Mutating a minibinder against a Streptomonospora ATP-binding protein

The target is an ATP-binding protein from Streptomonospora, possibly just one domain of it: MTTPPVLVTSRVFYAHPASVADARHWMVASLNTAGIAVPEERRAAAVLLCSEATTNAVLHTTDTTWFRVFLHAYPGRIAVQVEDTGGPTRPTLMTAAPTDEHGRGLGLIDHLADEWGPRPTGPGIYYVITWSTQEVYA

The starting binder: MSEEEKEEKEEKHELNIEGMEQLEEQFTEEVLKLLKAFRNASSPEEKKEILEKIEELTERMDEKMPEIYDMAKHLSAEEFREKIEEIINQ

Here is the predicted structure of the unmutated complex.
Amino acid sequence: MTTPPVLVTSRVFYAHPASVADARHWMVASLNTAGIAVPEERRAAAVLLCSEATTNAVLHTTDTTWFRVFLHAYPGRIAVQVEDTGGPTRPTLMTAAPTDEHGRGLGLIDHLADEWGPRPTGPGIYYVITWSTQEVYA
Amino acid sequence: MSEEEKEEKEEKHELNIEGMEQLEEQFTEEVLKLLKAFRNASSPEEKKEILEKIEELTERMDEKMPEIYDMAKHLSAEEFREKIEEIINQ
């Protein structure tokens, strides 16, 4: 972990269905300002998973008034966290029993993230998207 | 209030969660099909077109989330499924 991040930012959103689109727009805008080369597929995955994670926060934190999205961008890595206010239900993506064949909501994160799980410092989830950079060898 | 009326009201309230879970399954299934097509595409133009479809679908679902949430509260499961299929297939 010796490479400094190119971008570290976060934003709070009201826990409301309309905020899912707002969070996606914020993620896209933030990545555009980060000035890192992100393969188009990897960028699409990071944005798509933001929509999944924030939808979960809205649907399963009915007693909360906000959620927060953290974006940490590095050469070759994007790490995203979605924090909620610790309402009565933890994010369904992480607390859903992995018991059926369809993988409710977890399927996209499990398919696309290189690492994901519960936030170590509080309620919510995180995911990581990585890719190879040529700068390692240049 | 009869037990049948009470049960019907409870089922409509429960559709809020079940409907949204169904949406997540349908959306996930569609995205996974598009991702498979992306991985199998033979040209950069096809790959870009597929990524644009995924982005457009995601944006459409996100922008309609307030309407979807409201529909999940008030529509029957069959009506909700039909509306979601319509949104996904636009």
């Amino acid at each position: 972990m010796t490479t400094p991040p190119v971008l570290v930012t976060s934003r709070v959103f009201y826990a409301h269905p309309a905020s899912v689109a707002d969070a996606r727009h914020w993620m896209v805008a933030s990545l555009n300002t980060a000035g890192i080369a992100v393969p188009e597929e990897r960028r699409a995955a990071a944005v798509l998973l933001c929509s999944e994670a924030t939808t979960n926060a809205v649907l399963h934190t009915t007693d909360t008034t906000w959620f927060r999205v953290f974006l940490h961008a590095y050469p070759g890595r994007i790490a995203v966290q979605v924090e909620d206010t610790g309402g009565p239900t933890r994010p369904t993506l992480m607390t859903a029993a992995p018991t059926d064949e369809h993988g409710r909501g977890l399927g996209l994160i499990d398919h696309l993230a290189d690492e994901w799980g519960p936030r170590p410092t509080g309620p919510g989830i995180y995911y990581v998207i990585t890719w190879s950079t040529q700068e390692v060898y240049a | 209030m009869s037990e049948e009326e009470k049960e019907e009201k409870e089922e409509k309230h429960e559709l809020n969660i079940e409907g949204m879970e169904q949406l997540e399954e349908q959306f996930t299934e569609e995205v996974l099909k598009l991702l498979k097509a992306f991985r199998n595409a033979s040209s950069p133009e096809e790959k870009k077109e597929i990524l644009e479809k995924i982005e457009e679908l995601t944006e459409r679902m996100d922008e309609k989330m307030p309407e979807i949430y409201d529909m999940a509260k008030h529509l029957s499961a069959e009506e909700f499924r039909e509306k979601i299929e319509e949104i996904i297939n636009q």

Every structure and outcome here is a computed prediction, and none has been tested in the lab.

The first mutant, V31T, L32K, T58V and D62G, was predicted to destabilize the complex severely relative to the starting design, our initial reference. It could not be placed reliably on the target. The binder's Val31 and Leu32 had rested on target Leu108, and its Thr58 on target Leu48. Binder Asp62 had formed a salt bridge with the target's Arg24 and a hydrogen bond with its Ser51. Glycine can make neither side-chain bond and tends to weaken helices, making it a plausible culprit among the four.

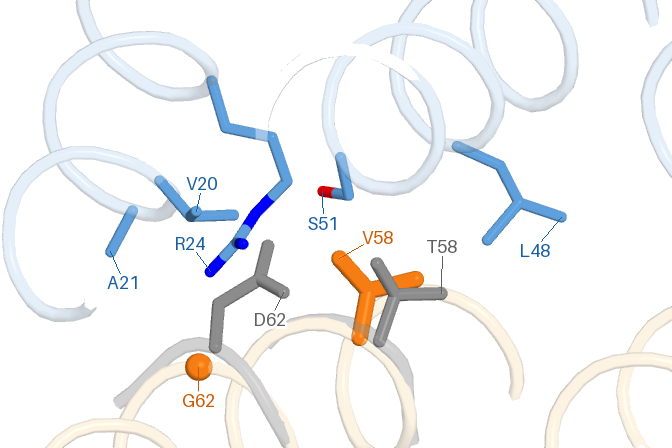
T58V and D62G near target Arg24, Leu48 and Ser51, with old side chains in gray, new ones in orange and target residues in blue. The close-ups each come from a single predicted structure, whose polar contacts are dashed; some don't hold up in repeat predictions, and the text doesn't count them.

R39K with D62Y was also predicted to be strongly destabilizing, and gave no dependable pose. Binder Arg39 had made no consistent contact, so suspicion falls on position 62, where a bulky, neutral tyrosine could not reproduce the charge pairing with target Arg24.

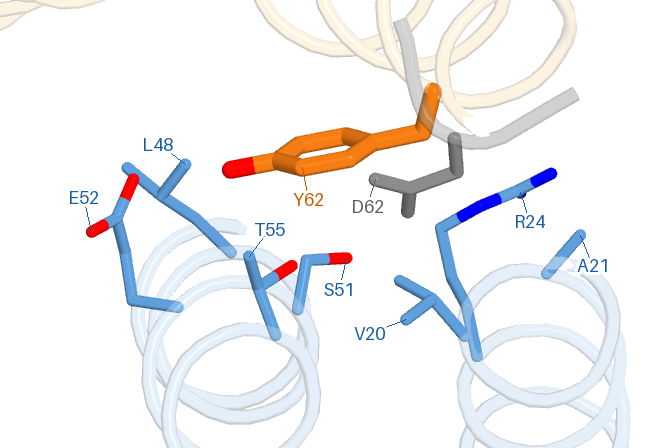
D62Y overlaid on the earlier pose, near target Arg24, Ser51 and Glu52.

Combining F38L and E59L sharply destabilized the predicted complex, leaving the binder's position uncertain. Its Phe38 had lain against target Glu41, and its Glu59 against target Arg24. Losing a broad ring at one site or a negative charge beside arginine at the other could account for the result.

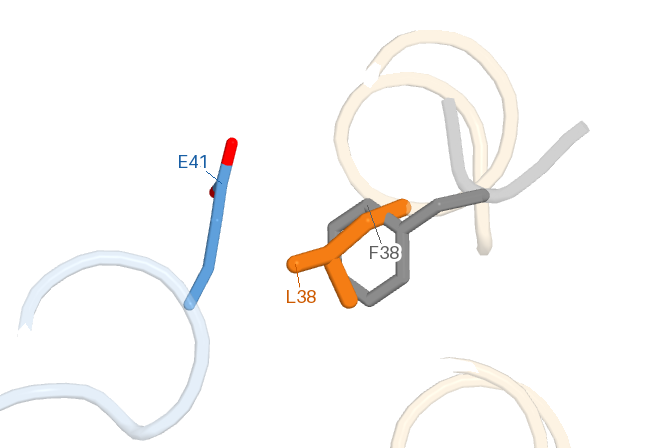
F38L superimposed on the earlier pose, beside target Glu41.

The pair L32M and M65L was predicted to stabilize the complex and became the reference. Binder Met32 touched the same target residues as the leucine had, Leu108 and His111. Binder Leu65 kept the contact with target Pro17 and added Val20. A branched hydrophobic side chain may fit that nonpolar patch more snugly, although neither mutation was tried alone. The gain came even though binder Glu24 now lay near a like charge, target Glu52.

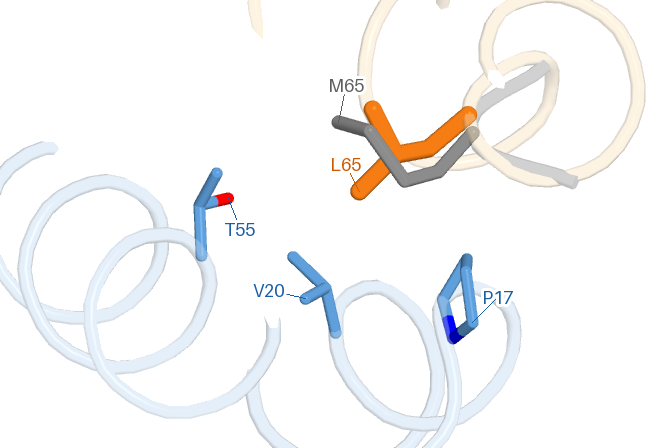
M65L with target Pro17, Val20 and Thr55.

For E21R, L51A, E59D and Y69F, the prediction was a large destabilization. Some contacts looked attractive: binder Asp59 formed a salt bridge with target Arg24, and binder Phe69 reached Val58 and Leu59 on the target as well as Pro17. However, binder Leu51 had covered the target's Glu40 and Glu41, whereas alanine only grazed Glu40. Binder Arg21 brushed target His102 instead of Arg104. The lost packing at 51 may have outweighed the gains.

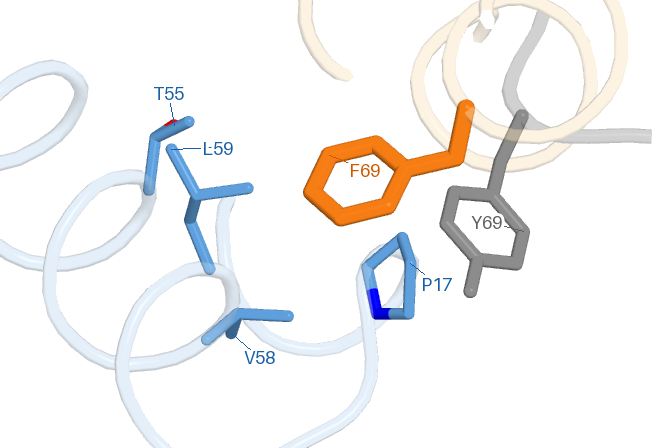
Y69F among target Pro17, Val58 and Leu59.

T58V plus L65S was predicted to weaken the complex greatly, and no convincing arrangement emerged. Small, polar serine would cover the target's Pro17 and Val20 poorly compared with leucine. Valine is about the size of threonine and could still meet target Leu48, but lacks the hydroxyl. Either change might have contributed.

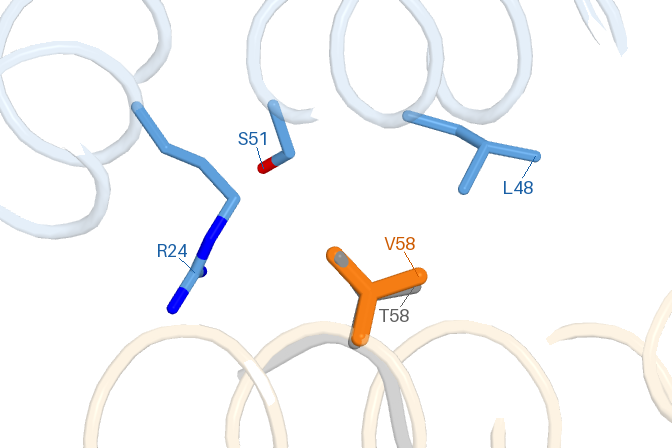
T58V near target Arg24, Leu48 and Ser51.

With L35F and F38R, predicted stability was essentially unchanged, and the reference stayed. Binder Phe35 extended beyond target Leu112 to Glu41 and Leu48, while binder Arg38 lay against Glu41 as the phenylalanine had. Elsewhere, binder Thr58 gained a hydrogen bond to target Arg24. The extra contacts brought no clear benefit, but the pair showed that both positions could accept another large side chain.

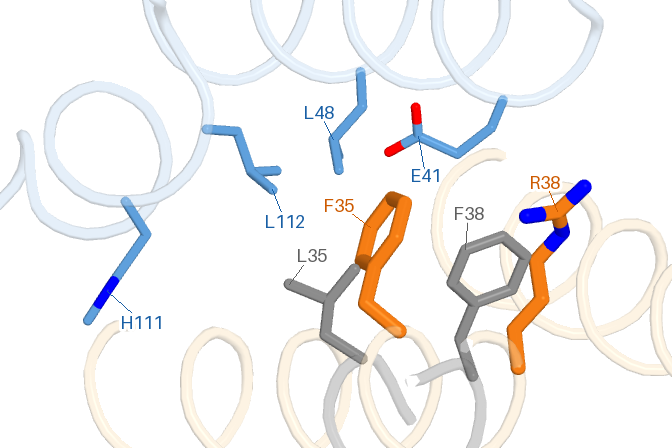
L35F and F38R with target Glu41, Leu48 and Leu112.

The mutant carrying E21S, L51F, E59D and E63F was predicted to be far less stable in complex. Binder Phe51 shifted from the target's Glu40 and Glu41 to Glu41 and Ala44. Binder Ser21 lost a faint contact with target Arg104, and binder Phe63 gave up a hydrogen bond to target His25. Binder Asp59 picked up that bond and again formed a salt bridge with Arg24, so these polar contacts were evidently not enough to offset the other changes.

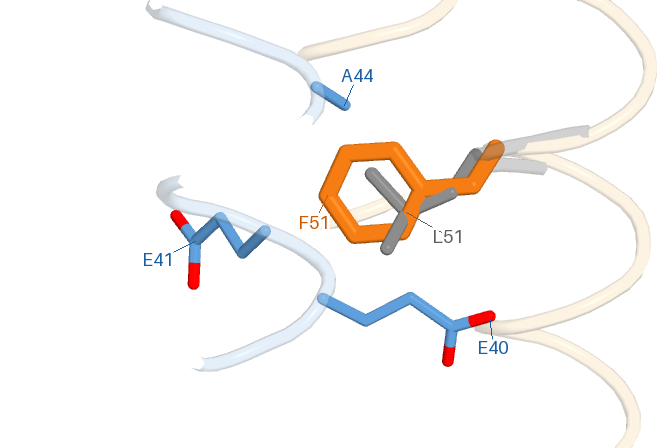
L51F beside target Glu40, Glu41 and Ala44.

E25V, K48Q, E59P and L65E together brought a steep predicted destabilization, with no reliable binding mode. Valine removed the acid that had paired binder position 25 with target Arg104, while binder Lys48 had only skimmed target Glu40. Proline at 59 would be expected to disrupt the binder's third helix, and glutamate at 65 would bring a charge to the nonpolar Pro17 and Val20 of the target.

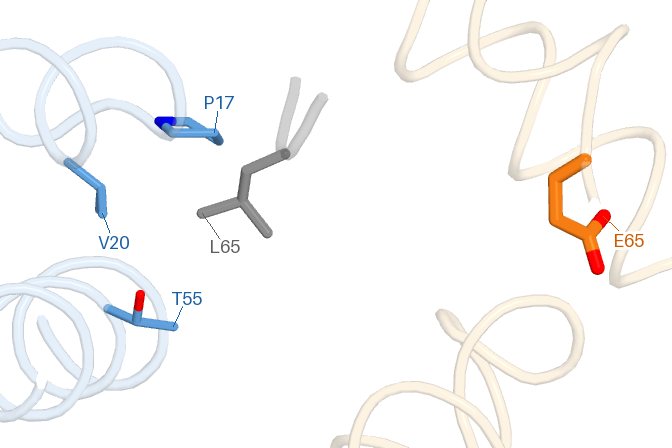
L65E mapped onto the earlier pose, near target Pro17 and Val20.

Next came E21H, I54W, T58S and E63M, predicted to destabilize the complex heavily. The pose was again unresolved. Binder Ile54 had been just within reach of target Leu48, and Thr58 had packed against it. Tryptophan might crowd that spot, while serine offers less surface. The binder also lost the glutamates that had bonded to target His25 (Glu63) and lightly touched Arg104 (Glu21).

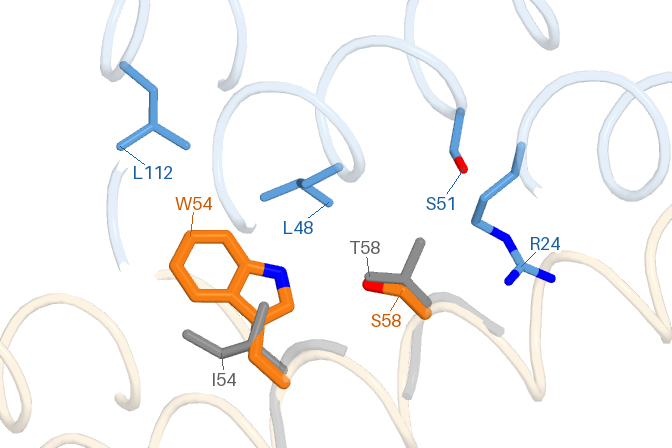
I54W and T58S overlaid on the earlier pose, around target Leu48, Ser51 and Leu112.

The set I17L, E24Y, M32K and F38Y was predicted to stabilize the complex, and all four were carried into the new reference. Binder Leu17 met target His60, where isoleucine had made no lasting contact. Binder Tyr24 packed against target Thr55 and replaced the acid near target Glu52, plausibly relieving repulsion. Binder Tyr38 stayed on target Glu41, and binder Lys32 kept target His111 while losing Leu108. No single mutation can take the credit, but lysine at 32, also present in the first mutant, was clearly tolerable in this setting.

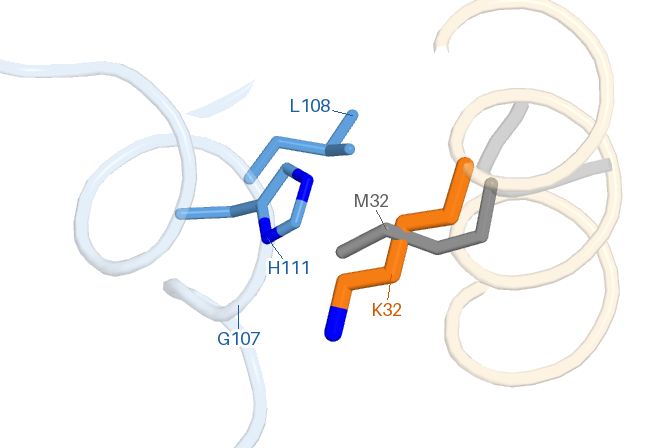
M32K next to target Gly107, Leu108 and His111.

A major predicted destabilization followed E21Q, D62E, E63P and L65R, which yielded no trustworthy pose. Binder Glu21 had formed a salt bridge with target Arg104 in the reference, and glutamine lacks the charge for it. Glutamate at 62 kept its charge but may have been too long to engage both Arg24 and Ser51 on the target. With a proline next door and an arginine facing the target's Pro17 and Val20, there were several possible causes.

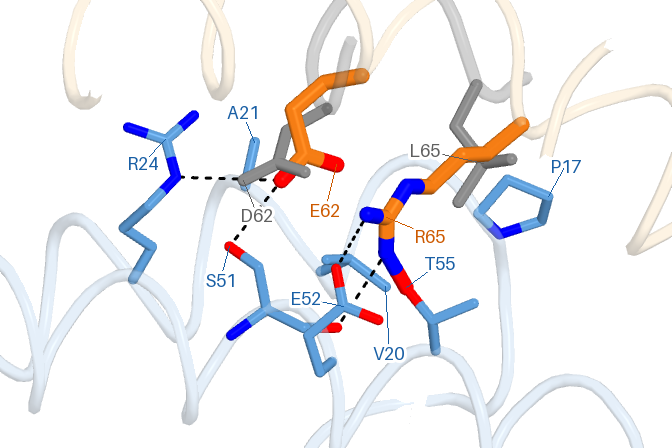
D62E and L65R with target Pro17, Val20, Arg24 and Ser51.

L51K, E59P, L65M and K73Y were likewise predicted to destabilize the complex drastically, and the binder found no well-defined placement. Lysine might seem a natural partner for the target's Glu40 and Glu41, but leucine's packing there may matter more, and proline again interrupted the binder's helix. Methionine at 65 had been workable in the starting design, and binder Lys73 had no regular partner, so those two changes are weaker suspects.

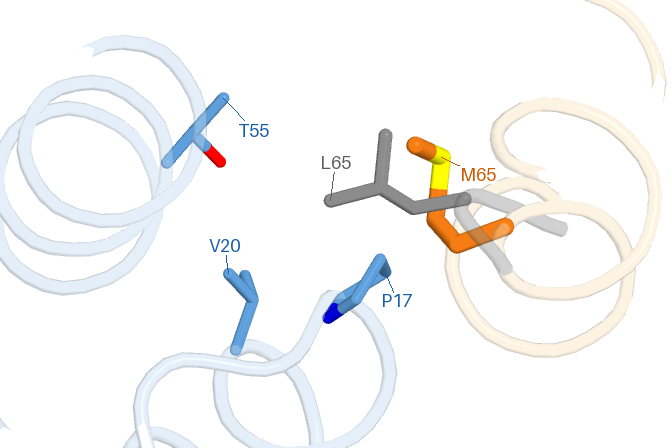
L65M superimposed on the earlier pose, near target Pro17 and Val20.

K48L with E55M produced a much less stable predicted complex. Binder Leu48 lay against the target's Glu40 and Glu41, but the lysine's salt bridge to Glu40 was gone. Binder Met55 reached Arg24, Val47 and Leu48 on the target, where glutamate had only brushed Ala44. Meanwhile the binder shifted: its Phe27 left target Leu48 and Leu108, and its Thr28 left Leu108. The new packing seems to have come at the expense of established hydrophobic contacts.

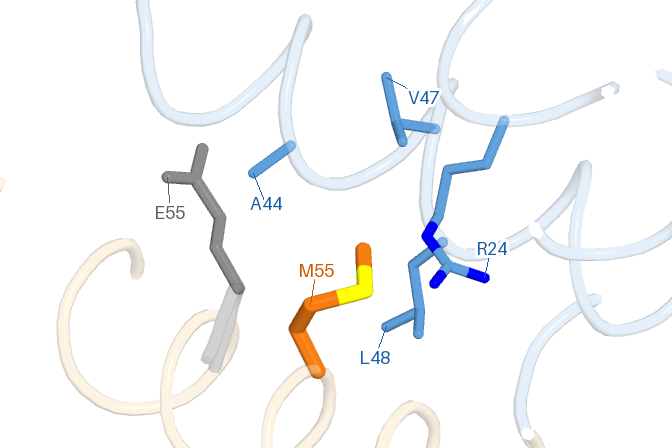
E55M among target Arg24, Ala44, Val47 and Leu48.

Introducing L17Q, E25V, I54L and P66L was predicted to destabilize the complex substantially. Binder Pro66 had sat against the target's Pro17 and Ala18, whereas leucine only skimmed His16 and Pro17. Binder Gln17 kept just a faint touch on target His60 and Leu59, and neither Val25 nor Leu54 made steady contact. The binder moved, pulling its Phe27 and Thr58 off target Leu48 and its Leu51 off Glu41. Proline's compact ring, or its effect on the helix, may have helped hold the earlier fit.

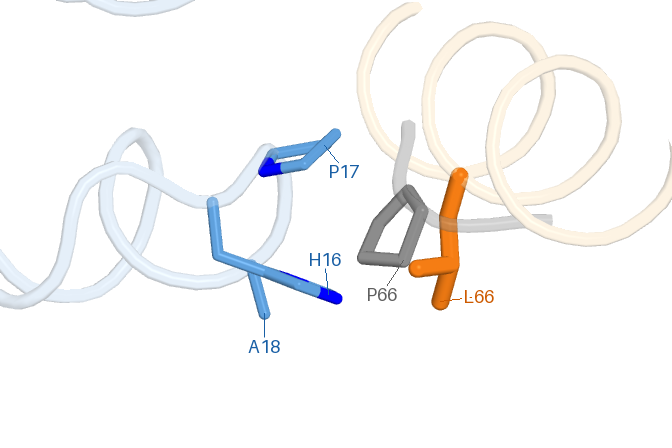
P66L beside target His16, Pro17 and Ala18.

P44T and K48L were predicted to destabilize the complex, though more moderately. Binder position 44 made no consistent contact with either side chain. Binder Leu48 still touched target Glu40 but could not form a salt bridge, which is the likeliest explanation, although an effect of Thr44 on the binder's own fold remains possible.

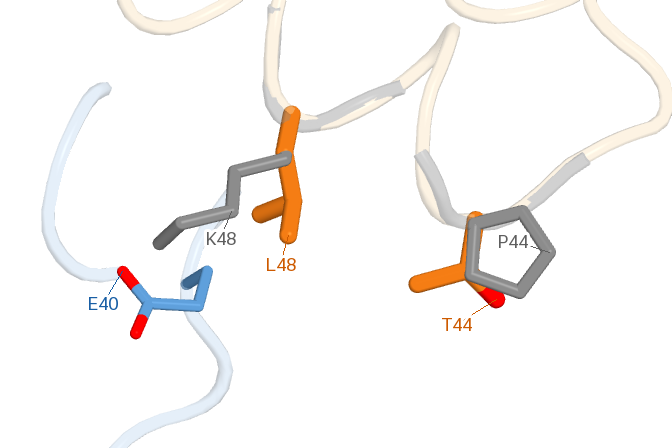
K48L and P44T, with target Glu40.

The best design overall was the reference carrying I17L, E24Y, L32K (by way of methionine), F38Y and M65L, predicted to form a far more stable complex than the starting binder: MSEEEKEEKEEKHELNLEGMEQLYEQFTEEVKKLLKAYRNASSPEEKKEILEKIEELTERMDEKLPEIYDMAKHLSAEEFREKIEEIINQ

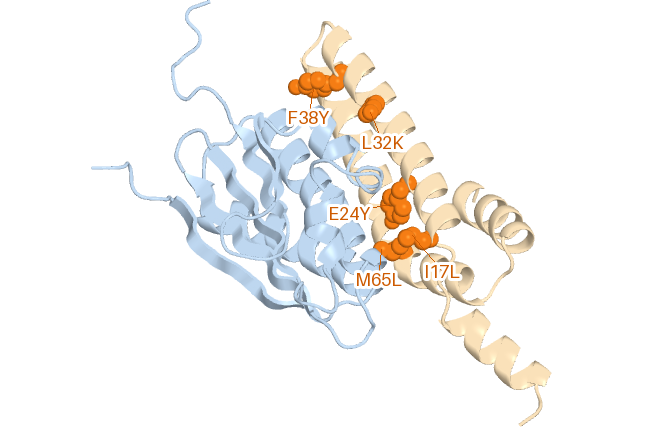
The final complex, with the target in pale blue, the binder in pale orange and side chains that differ from the start as orange spheres.

For this target, the predictions favor hydrophobic packing from two binder helices, supported by well-placed charges. In the second helix, Phe27, Thr28, Val31 and Leu35 together cover the target's Leu48, Leu108 and Leu112. Leu17, Met20 and Tyr24 meet its His60, Leu59 and Thr55, with a neutral residue at 24 avoiding the like charge of target Glu52. Position 32 accepts leucine, methionine or lysine against target His111, and position 38 suits a large side chain against target Glu41.

In the third helix, the favored residues are Leu51 against the target's Glu40 and Glu41, Thr58 against its Leu48, and the nonpolar surfaces of Leu65, Pro66 and Tyr69 around its Pro17. The preferred charges are binder Asp62, bonded to target Arg24 and Ser51, binder Lys48 opposite Glu40, and binder Glu21 opposite Arg104.

The predictions argue against replacing Asp62, Leu51, Thr58 or Glu59, placing polar or charged residues at 65, putting proline at 59 or 63, and adding packing that pulls Phe27 off the target's leucines. Because every mutant combined several changes, these are patterns across designs, and the effect of any one residue remains an inference.